# Nanobody substitutions at an isopropylmalate synthase family interface

The target is a bacterial isopropylmalate/homocitrate/citramalate synthase, possibly one domain of it.

Target sequence: MTSDGTRSPMQGHSQFHGPDWTPQRVAFHQNLEEFADRVGLIVGLQSNGKVSQEKAFEQIKDMWKSLKVSRNDLLH

Starting nanobody, numbered sequentially: QVQLVETGGGLVQPGGSLRLSCAASGFTISEYILGWARQVPGKGLEWVSYIFKNGRTLYQDSVKGRFTISRDNAKSTVYLQMNSLKPEDTAVYYCATVLSSLISNIFEISWGQGTQVTVSS

This is the structural model for those sequences.
Amino acid sequence: MTSDGTRSPMQGHSQFHGPDWTPQRVAFHQNLEEFADRVGLIVGLQSNGKVSQEKAFEQIKDMWKSLKVSRNDLLH
Amino acid sequence: QVQLVETGGGLVQPGGSLRLSCAASGFTISEYILGWARQVPGKGLEWVSYIFKNGRTLYQDSVKGRFTISRDNAKSTVYLQMNSLKPEDTAVYYCATVLSSLISNIFEISWGQGTQVTVSS
């Protein structure tokens, strides 16, 4: 049966008992790890002359926009 | 398509051990967050343990030091070694995947069918 919650079984985060590591918080943590890794890659590319400092800034800004969406979807 | 099948549940006395296995197919397990949850009678569903893509693990405080999550990428299998079992550990245990992507803004959970663990004298 599809409902607004069918992609998540039973909206289970409201039924979880235990510490605050809900699947949403675990997923956001993984997204934080990805953000850090990608920023490190961008810095490496700038250091090797593969991207300009301005381009590196724009790429990190785009990554931050993705992280903001992720925060809104997973923590709020 | 993601498929997860748990095995290894059963009846065990307090202080005993069990090893749960979760056979995974349809995906590469090292690319997902993997976890175990349990349905405790009267208490709802609770997460027990996670293993992240990079291999780092998390445990609920009540199982730290007694339970160990691990994976074998070559066998596409996730394990939960449960030692020093207590009656409070009685539950249906579910294997799960959490798909998360920062760039694609994806969040999805897939579940196995569950396996019963009963800790009783």
């Amino acid at each position: 049966m599809t409902s607004d919650g069918t992609r998540s079984p039973m909206q289970g985060h409201s039924q979880f008992h235990g510490p605050d590591w809900t699947p949403q918080r675990v997923a956001f943590h993984q997204n934080l790890e990805e953000f850090a890794d990608r920023v490190g890659l961008i810095v490496g590319l700038q250091s090797n002359g593969k991207v300009s400092q301005e381009k590196a800034f724009e790429q990190i800004k785009d990554m931050w926009k993705s992280l903001k969406v992720s925060r809104n979807d997973l923590l709020h | 398509q993601v498929q997860l099948v748990e095995t290894g549940g059963g009846l065990v006395q307090p202080g005993g051990s069990l090893r749960l296995s979760c056979a995974a197919s349809g995906f590469t397990i090292s690319e997902y967050i993997l976890g175990w949850a349990r349905q405790v009678p009267g208490k709802g569903l609770e997460w027990v343990s996670y293993i992240f893509k990079n291999g780092r693990t998390l445990y609920q405080d009540s199982v730290k030091g007694r339970f160990t999550i691990s994976r074998d990428n070559a066998k596409s299998t996730v394990y939960l070694q449960m030692n020093s079992l207590k009656p409070e550990d009685t539950a249906v245990y579910y294997c799960a995947t959490v798909l998360s992507s920062l760039i694609s803004n994806i969040f999805e959970i897939s579940w196995g069918q569950g396996t019963q663990v009963t800790v009783s004298s």

All structures and binding effects described here are computed, and none is measured.

## Mutant 1

The substitutions are Ile33→Leu in CDR1 and Ser101→Gly and Leu102→Tyr in CDR3. Ile33 packs against target Val26 and Gln30, while Ser101 makes little contact. Leu102 lies against target Phe35 and Leu67, its backbone hydrogen-bonded to target Asn31 and Glu34.

The combination is predicted to harm binding, so the starting design stays. The nanobody shifts and Tyr102 loses both backbone bonds, which may explain the decline.

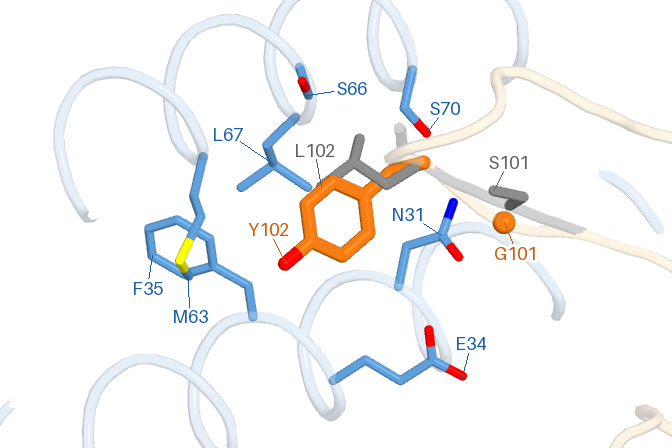
Leu102→Tyr and Ser101→Gly near target Asn31, Glu34 and Phe35, with the old binder overlaid on the new pose (old side chains gray, new orange, target blue). Dashes in these pictures mark polar contacts in a single prediction; the text counts only contacts that most of the models share.

## Mutant 2

CDR3 receives Ser101→Val, Asn105→Tyr, Phe107→Tyr and Ile109→Glu. Asn105 hydrogen-bonds to target Asp73, Phe107 covers target Pro23, Gln24, Ala27 and Leu74, and Ile109 touches that same proline.

This mutant is expected to bind about as tightly as the starting design, which is retained. Tyr105 trades target Asp73 for Ser66 and Val69, while Tyr107 keeps most of the old packing. Gains and losses plausibly cancel.

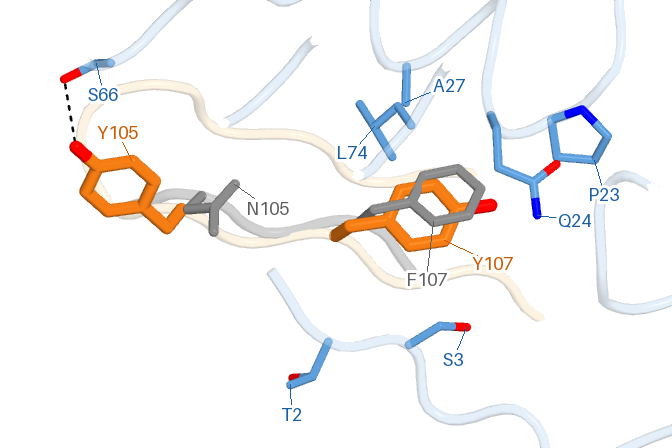
Phe107→Tyr and Asn105→Tyr with target Gln24, Ser66 and Leu74.

## Mutant 3

Tyr50→His and Lys53→Arg in CDR2 accompany Asn105→Met and Phe107→Asp. Tyr50 packs against target Trp21 and Val26 and hydrogen-bonds to the tryptophan's backbone. Lys53 touches target Gln30.

Predicted binding is judged far worse, and the mutant is discarded. No reliable pose emerges. Placing a carboxylate on the largely nonpolar patch beneath Phe107 is one possible cause.

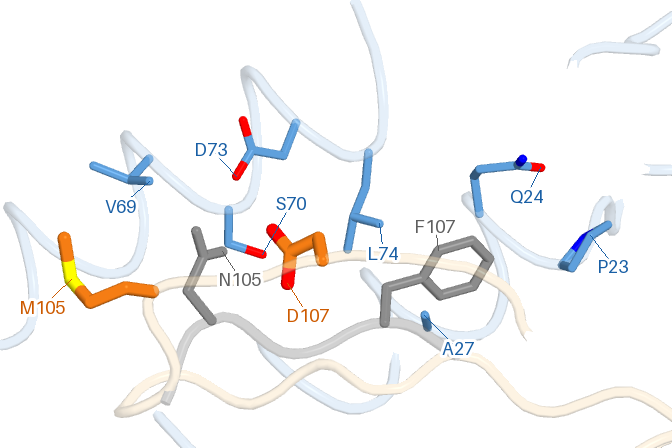
Phe107→Asp and Asn105→Met with target Pro23, Asp73 and Leu74.

## Mutant 4

This mutant combines Arg56→Leu in CDR2 with Leu102→Asn, Ile103→Lys and Asn105→Gln. Arg56 hydrogen-bonds to target His29, and Ile103 rests against target Arg38.

The modelled interface is much less stable, and nothing is kept. The pose is again uncertain. Asparagine probably replaces leucine's nonpolar packing poorly, and Lys103 could repel the target arginine.

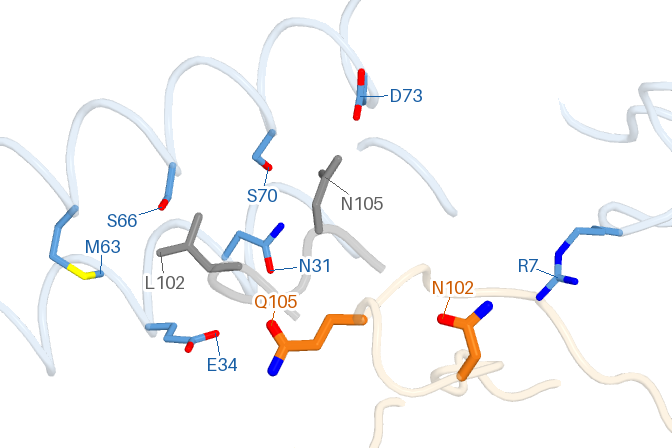
Leu102→Asn and Asn105→Gln overlaid on the earlier pose, near target Asn31, Glu34 and Asp73.

## Mutant 5

Ile33→Ser removes a nonpolar neighbor of target Val26, while Leu102→Met, Ile103→Tyr and Phe107→Tyr alter three CDR3 packing residues.

The computed effect on binding is unfavorable, and the starting design stands. Ser33, Tyr103 and Tyr107 hydrogen-bond to target Gln30, Arg38 and Gln24, respectively, but Tyr50 loses its hold on target Trp21. The new bonds apparently cannot repay the lost contacts.

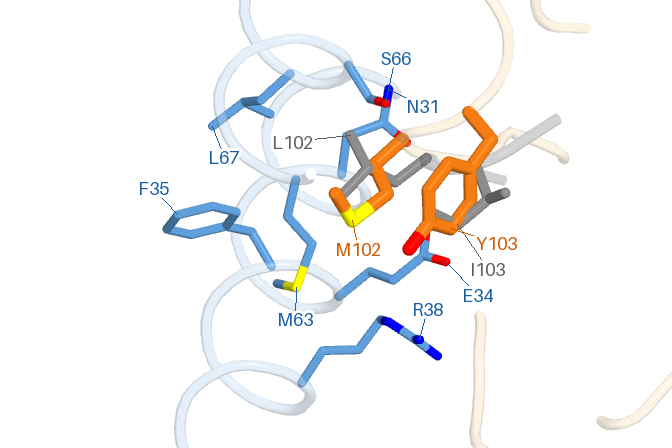
Leu102→Met and Ile103→Tyr with target Phe35, Arg38 and Met63.

## Mutant 6

Tyr50→Val and Leu58→Asn change two CDR2 residues touching target Trp21, alongside Ser100→Tyr and Phe107→Leu. Ser100 hydrogen-bonds to target Asn31 and the backbone of target Ala27.

The set is predicted to be harmful and is dropped. In a shifted pose, Tyr100 reaches target Asp73, but Val50 barely meets the target and Leu107 covers less of it. Losing both aromatic rings is a likely cost.

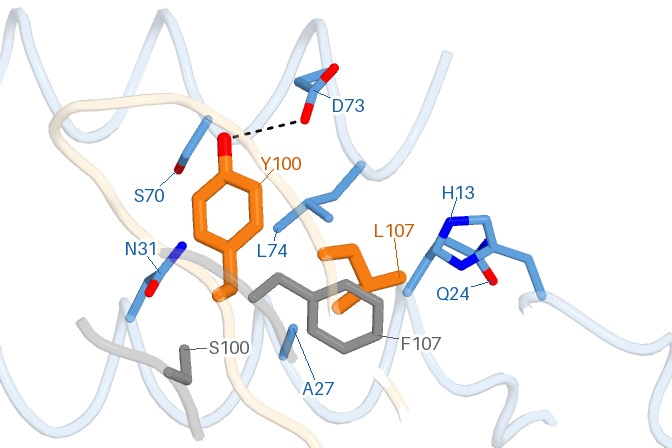
Phe107→Leu and Ser100→Tyr with target Gln24, Asp73 and Leu74.

## Mutant 7

Ser101→Gly removes a marginal side chain, and Phe107→Ser removes the ring spanning target Pro23, Ala27 and Leu74.

This mutant is predicted to bind less tightly than the starting design, which stays. Ser107 only grazes the patch, and Ser100 and Leu102 each lose a hydrogen bond. Serine is probably too small, although glycine may also loosen the loop.

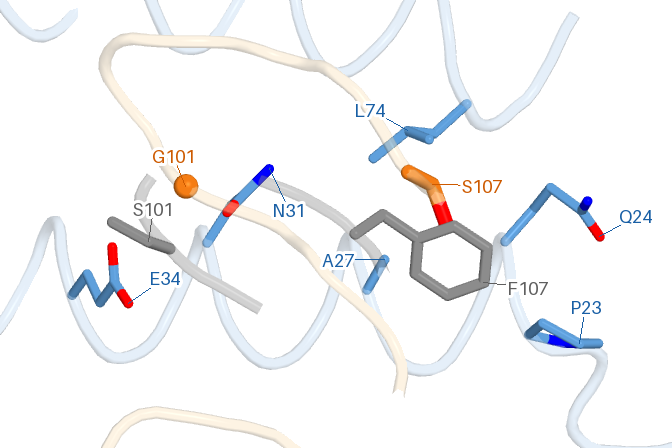
Phe107→Ser and Ser101→Gly with target Pro23, Ala27, Asn31 and Leu74.

## Mutant 8

The substitutions are Ile33→Leu, Phe52→Leu, Arg56→Glu and Leu102→Phe. Phe52, in CDR2, packs against target Val26 and His29.

Predicted binding is judged equivalent, and none is adopted. The nanobody shifts, and Phe102 keeps leucine's packing partners without its backbone bonds. Glu56 hydrogen-bonds to target Ser14 and His29 but approaches target Glu33, where repulsion may offset any gain.

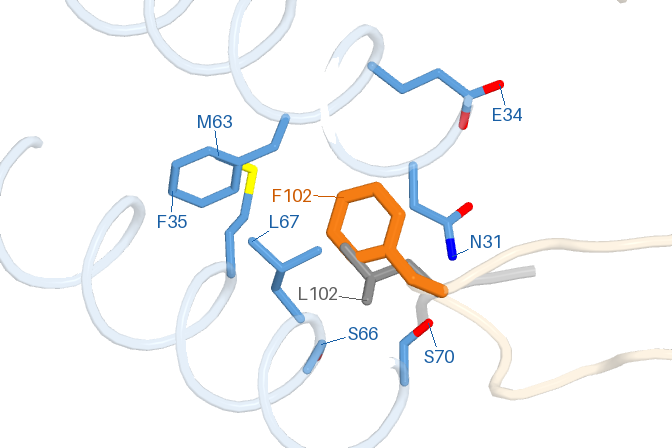
Leu102→Phe near target Phe35 and Leu67, with the old binder overlaid on the new pose.

## Mutant 9

Leu102→Phe is paired with Asn105→Arg. The leucine lies against target Phe35 and Leu67, and the asparagine bonds to target Asp73.

The modelled interface is plausibly more stable, making this the best design so far. Phe102 gives up its backbone bonds but additionally reaches target Arg38 and Met63. Arg105 packs against target Val69 and forms a salt bridge with Asp73. Broader packing and charge pairing may both contribute.

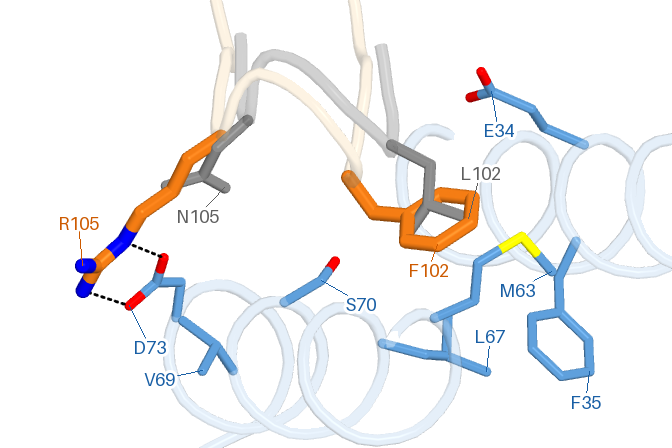
Leu102→Phe and Asn105→Arg with target Phe35, Met63, Val69 and Asp73.

## Mutant 10

Phe52→Leu, Phe102→Leu and Arg105→Phe replace two packing rings and the partner of target Asp73.

The predicted effect is unfavorable, so mutant 9 stays. Leu52 makes only glancing contact, Leu102 falls short of target Arg38 and Met63, and Phe105 cannot form the salt bridge. Any of these losses could matter.

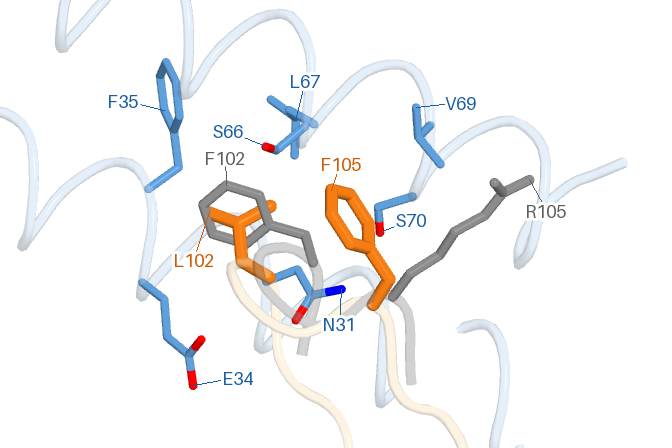
Phe102→Leu and Arg105→Phe with target Phe35, Leu67 and Val69.

## Mutant 11

CDR3 receives Val98→Ser, Ser101→His, Phe102→Trp and Ile109→Met. Val98 and Ser101 scarcely contact the target, whereas Phe102 packs extensively and Ile109 touches target Pro23.

The substitutions are predicted to harm binding severely and are discarded. Without a dependable pose the cause is unclear, though tryptophan and histidine may crowd the loop.

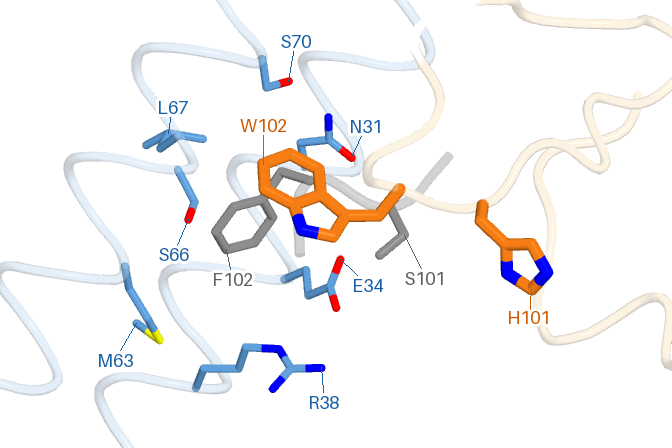
Phe102→Trp and Ser101→His overlaid on the earlier pose, near target Asn31, Glu34 and Met63.

## Mutant 12

Ile33→Leu, Tyr50→Gln and Ile109→Gln alter contacts with target Val26, Trp21 and Pro23, respectively.

This mutant is predicted to bind less tightly than mutant 9, which remains. The nanobody shifts, and Gln50 hydrogen-bonds to the backbone of target Asp20 without tyrosine's packing. A polar bond alone seems insufficient here.

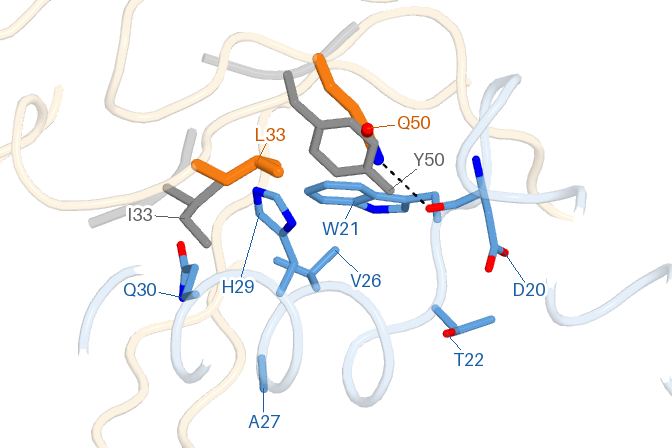
Tyr50→Gln and Ile33→Leu with target Asp20, Trp21, Val26 and Gln30.

## Mutant 13

Phe52→Trp, Ser100→Thr, Ile103→Glu and Phe107→Pro change residues facing target His29, Asn31, Arg38 and Leu74, respectively.

Predicted binding is judged far worse, and the mutant is rejected. Trp52 gains contacts in a shifted pose, but Thr100 lacks serine's hydrogen bonds and Glu103 makes no lasting contact. Pro107 loses target Pro23 and may distort CDR3.

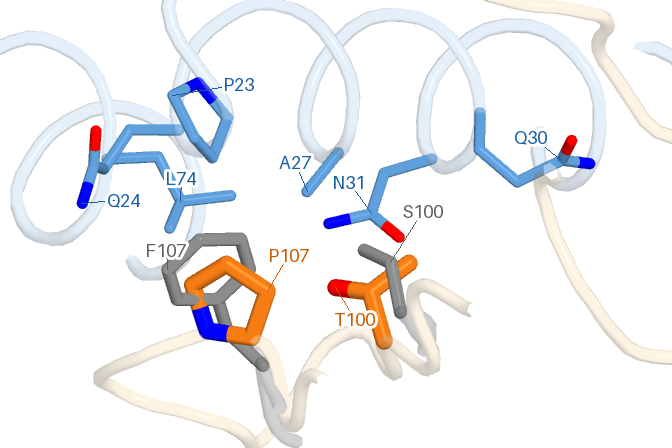
Phe107→Pro and Ser100→Thr with target Gln24, Ala27, Gln30 and Leu74.

## Mutant 14

Tyr50→Phe removes the hydroxyl from the residue bonded to target Trp21, and Phe102→Leu shrinks the side chain reaching target Arg38 and Met63.

The modelled interface is plausibly less stable, so mutant 9 stays. Phe50 loses the tryptophan altogether, and Leu102 regains its backbone bonds but packs less widely. The hydroxyl, the ring at 102, or both probably matter.

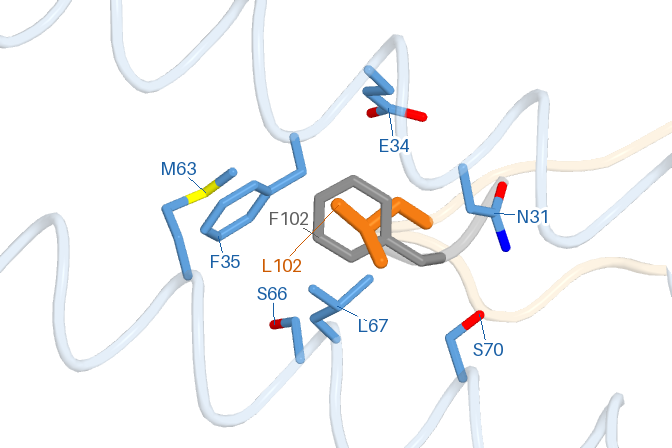
Phe102→Leu with target Phe35, Met63 and Leu67.

## Mutant 15

The CDR3 substitutions are Ser100→Thr, Ile103→Leu and Glu108→Asn. Ser100 bonds to target Ala27 and Asn31, Ile103 touches target Arg38, and Glu108 has no steady partner.

The computed effect is favorable, and this becomes the best design so far. Thr100 keeps the bond to target Asn31 and adds packing on Gln30, while Leu103 retains the arginine contact and Asn108 stays free. Threonine's methyl group may help here, although mutant 13 shows it is no guarantee.

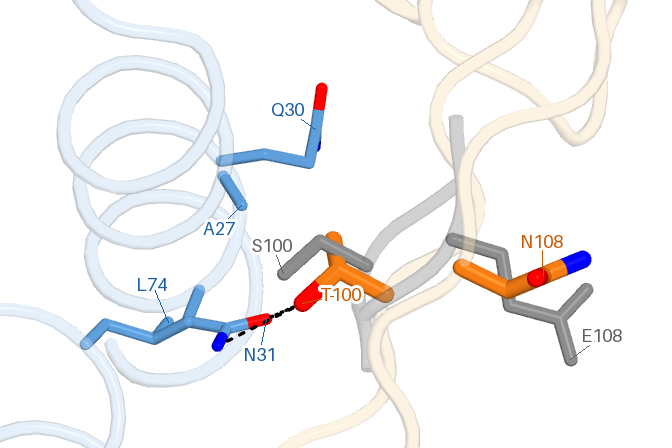
Ser100→Thr and Glu108→Asn with target Ala27, Gln30 and Asn31.

## Mutant 16

Phe52→Leu accompanies Leu99→Glu, Ile106→Thr and Asn108→Lys in CDR3. Only Phe52 contacts the target steadily, at Val26, His29 and Gln30.

The combination is predicted to benefit binding and is kept. The nanobody shifts: Leu52 retains only target His29, Leu58 reaches target Val26, and Arg56 meets target Glu33. The other three new residues hardly touch the target, so their contacts do not explain the gain.

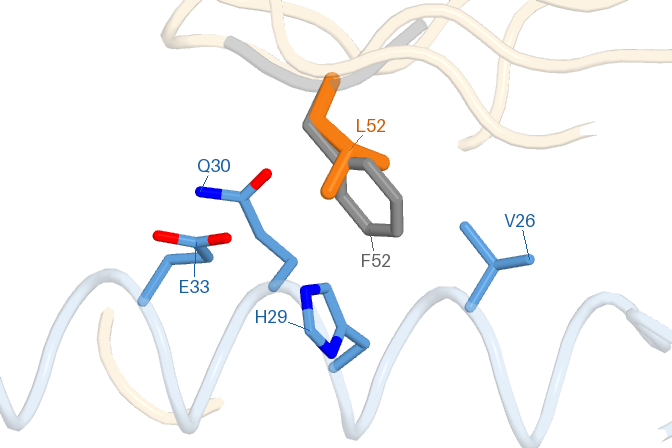
Phe52→Leu near target Val26, His29 and Glu33, with the old binder overlaid on the new pose.

## What the target favors

Mutant 16, which builds on mutants 9 and 15, is the best overall and is predicted to bind far better than the starting design.

Final sequence: QVQLVETGGGLVQPGGSLRLSCAASGFTISEYILGWARQVPGKGLEWVSYILKNGRTLYQDSVKGRFTISRDNAKSTVYLQMNSLKPEDTAVYYCATVETSFLSRTFKISWGQGTQVTVSS

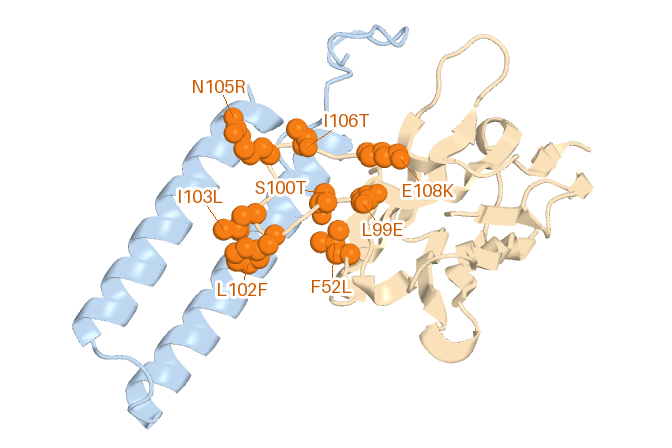
The final complex, with the target pale blue, the nanobody pale orange and side chains that differ from the start as orange spheres.

The predictions favor nonpolar packing on the target's helices, bordered by complementary charges, though no substitution is tested alone. Tyr50 supplies a ring and a hydroxyl at target Trp21, with Ile33 and Leu58 covering target Val26. Position 107 suits an aromatic ring over target Pro23 and Leu74. Phe102 and Leu103 provide hydrophobic bulk: in the final pose, the former lies against target Glu34 and Arg38, and the latter against target Phe35 and Met63. Positive side chains at 53, 56 and 105 pair with target Glu34, Glu33 and Asp73, respectively.

The predictions argue against replacing Tyr50, putting small or charged residues at 107, or placing a charge at 103. At 102, both asparagine and tryptophan appear only in mutants with much poorer predicted binding.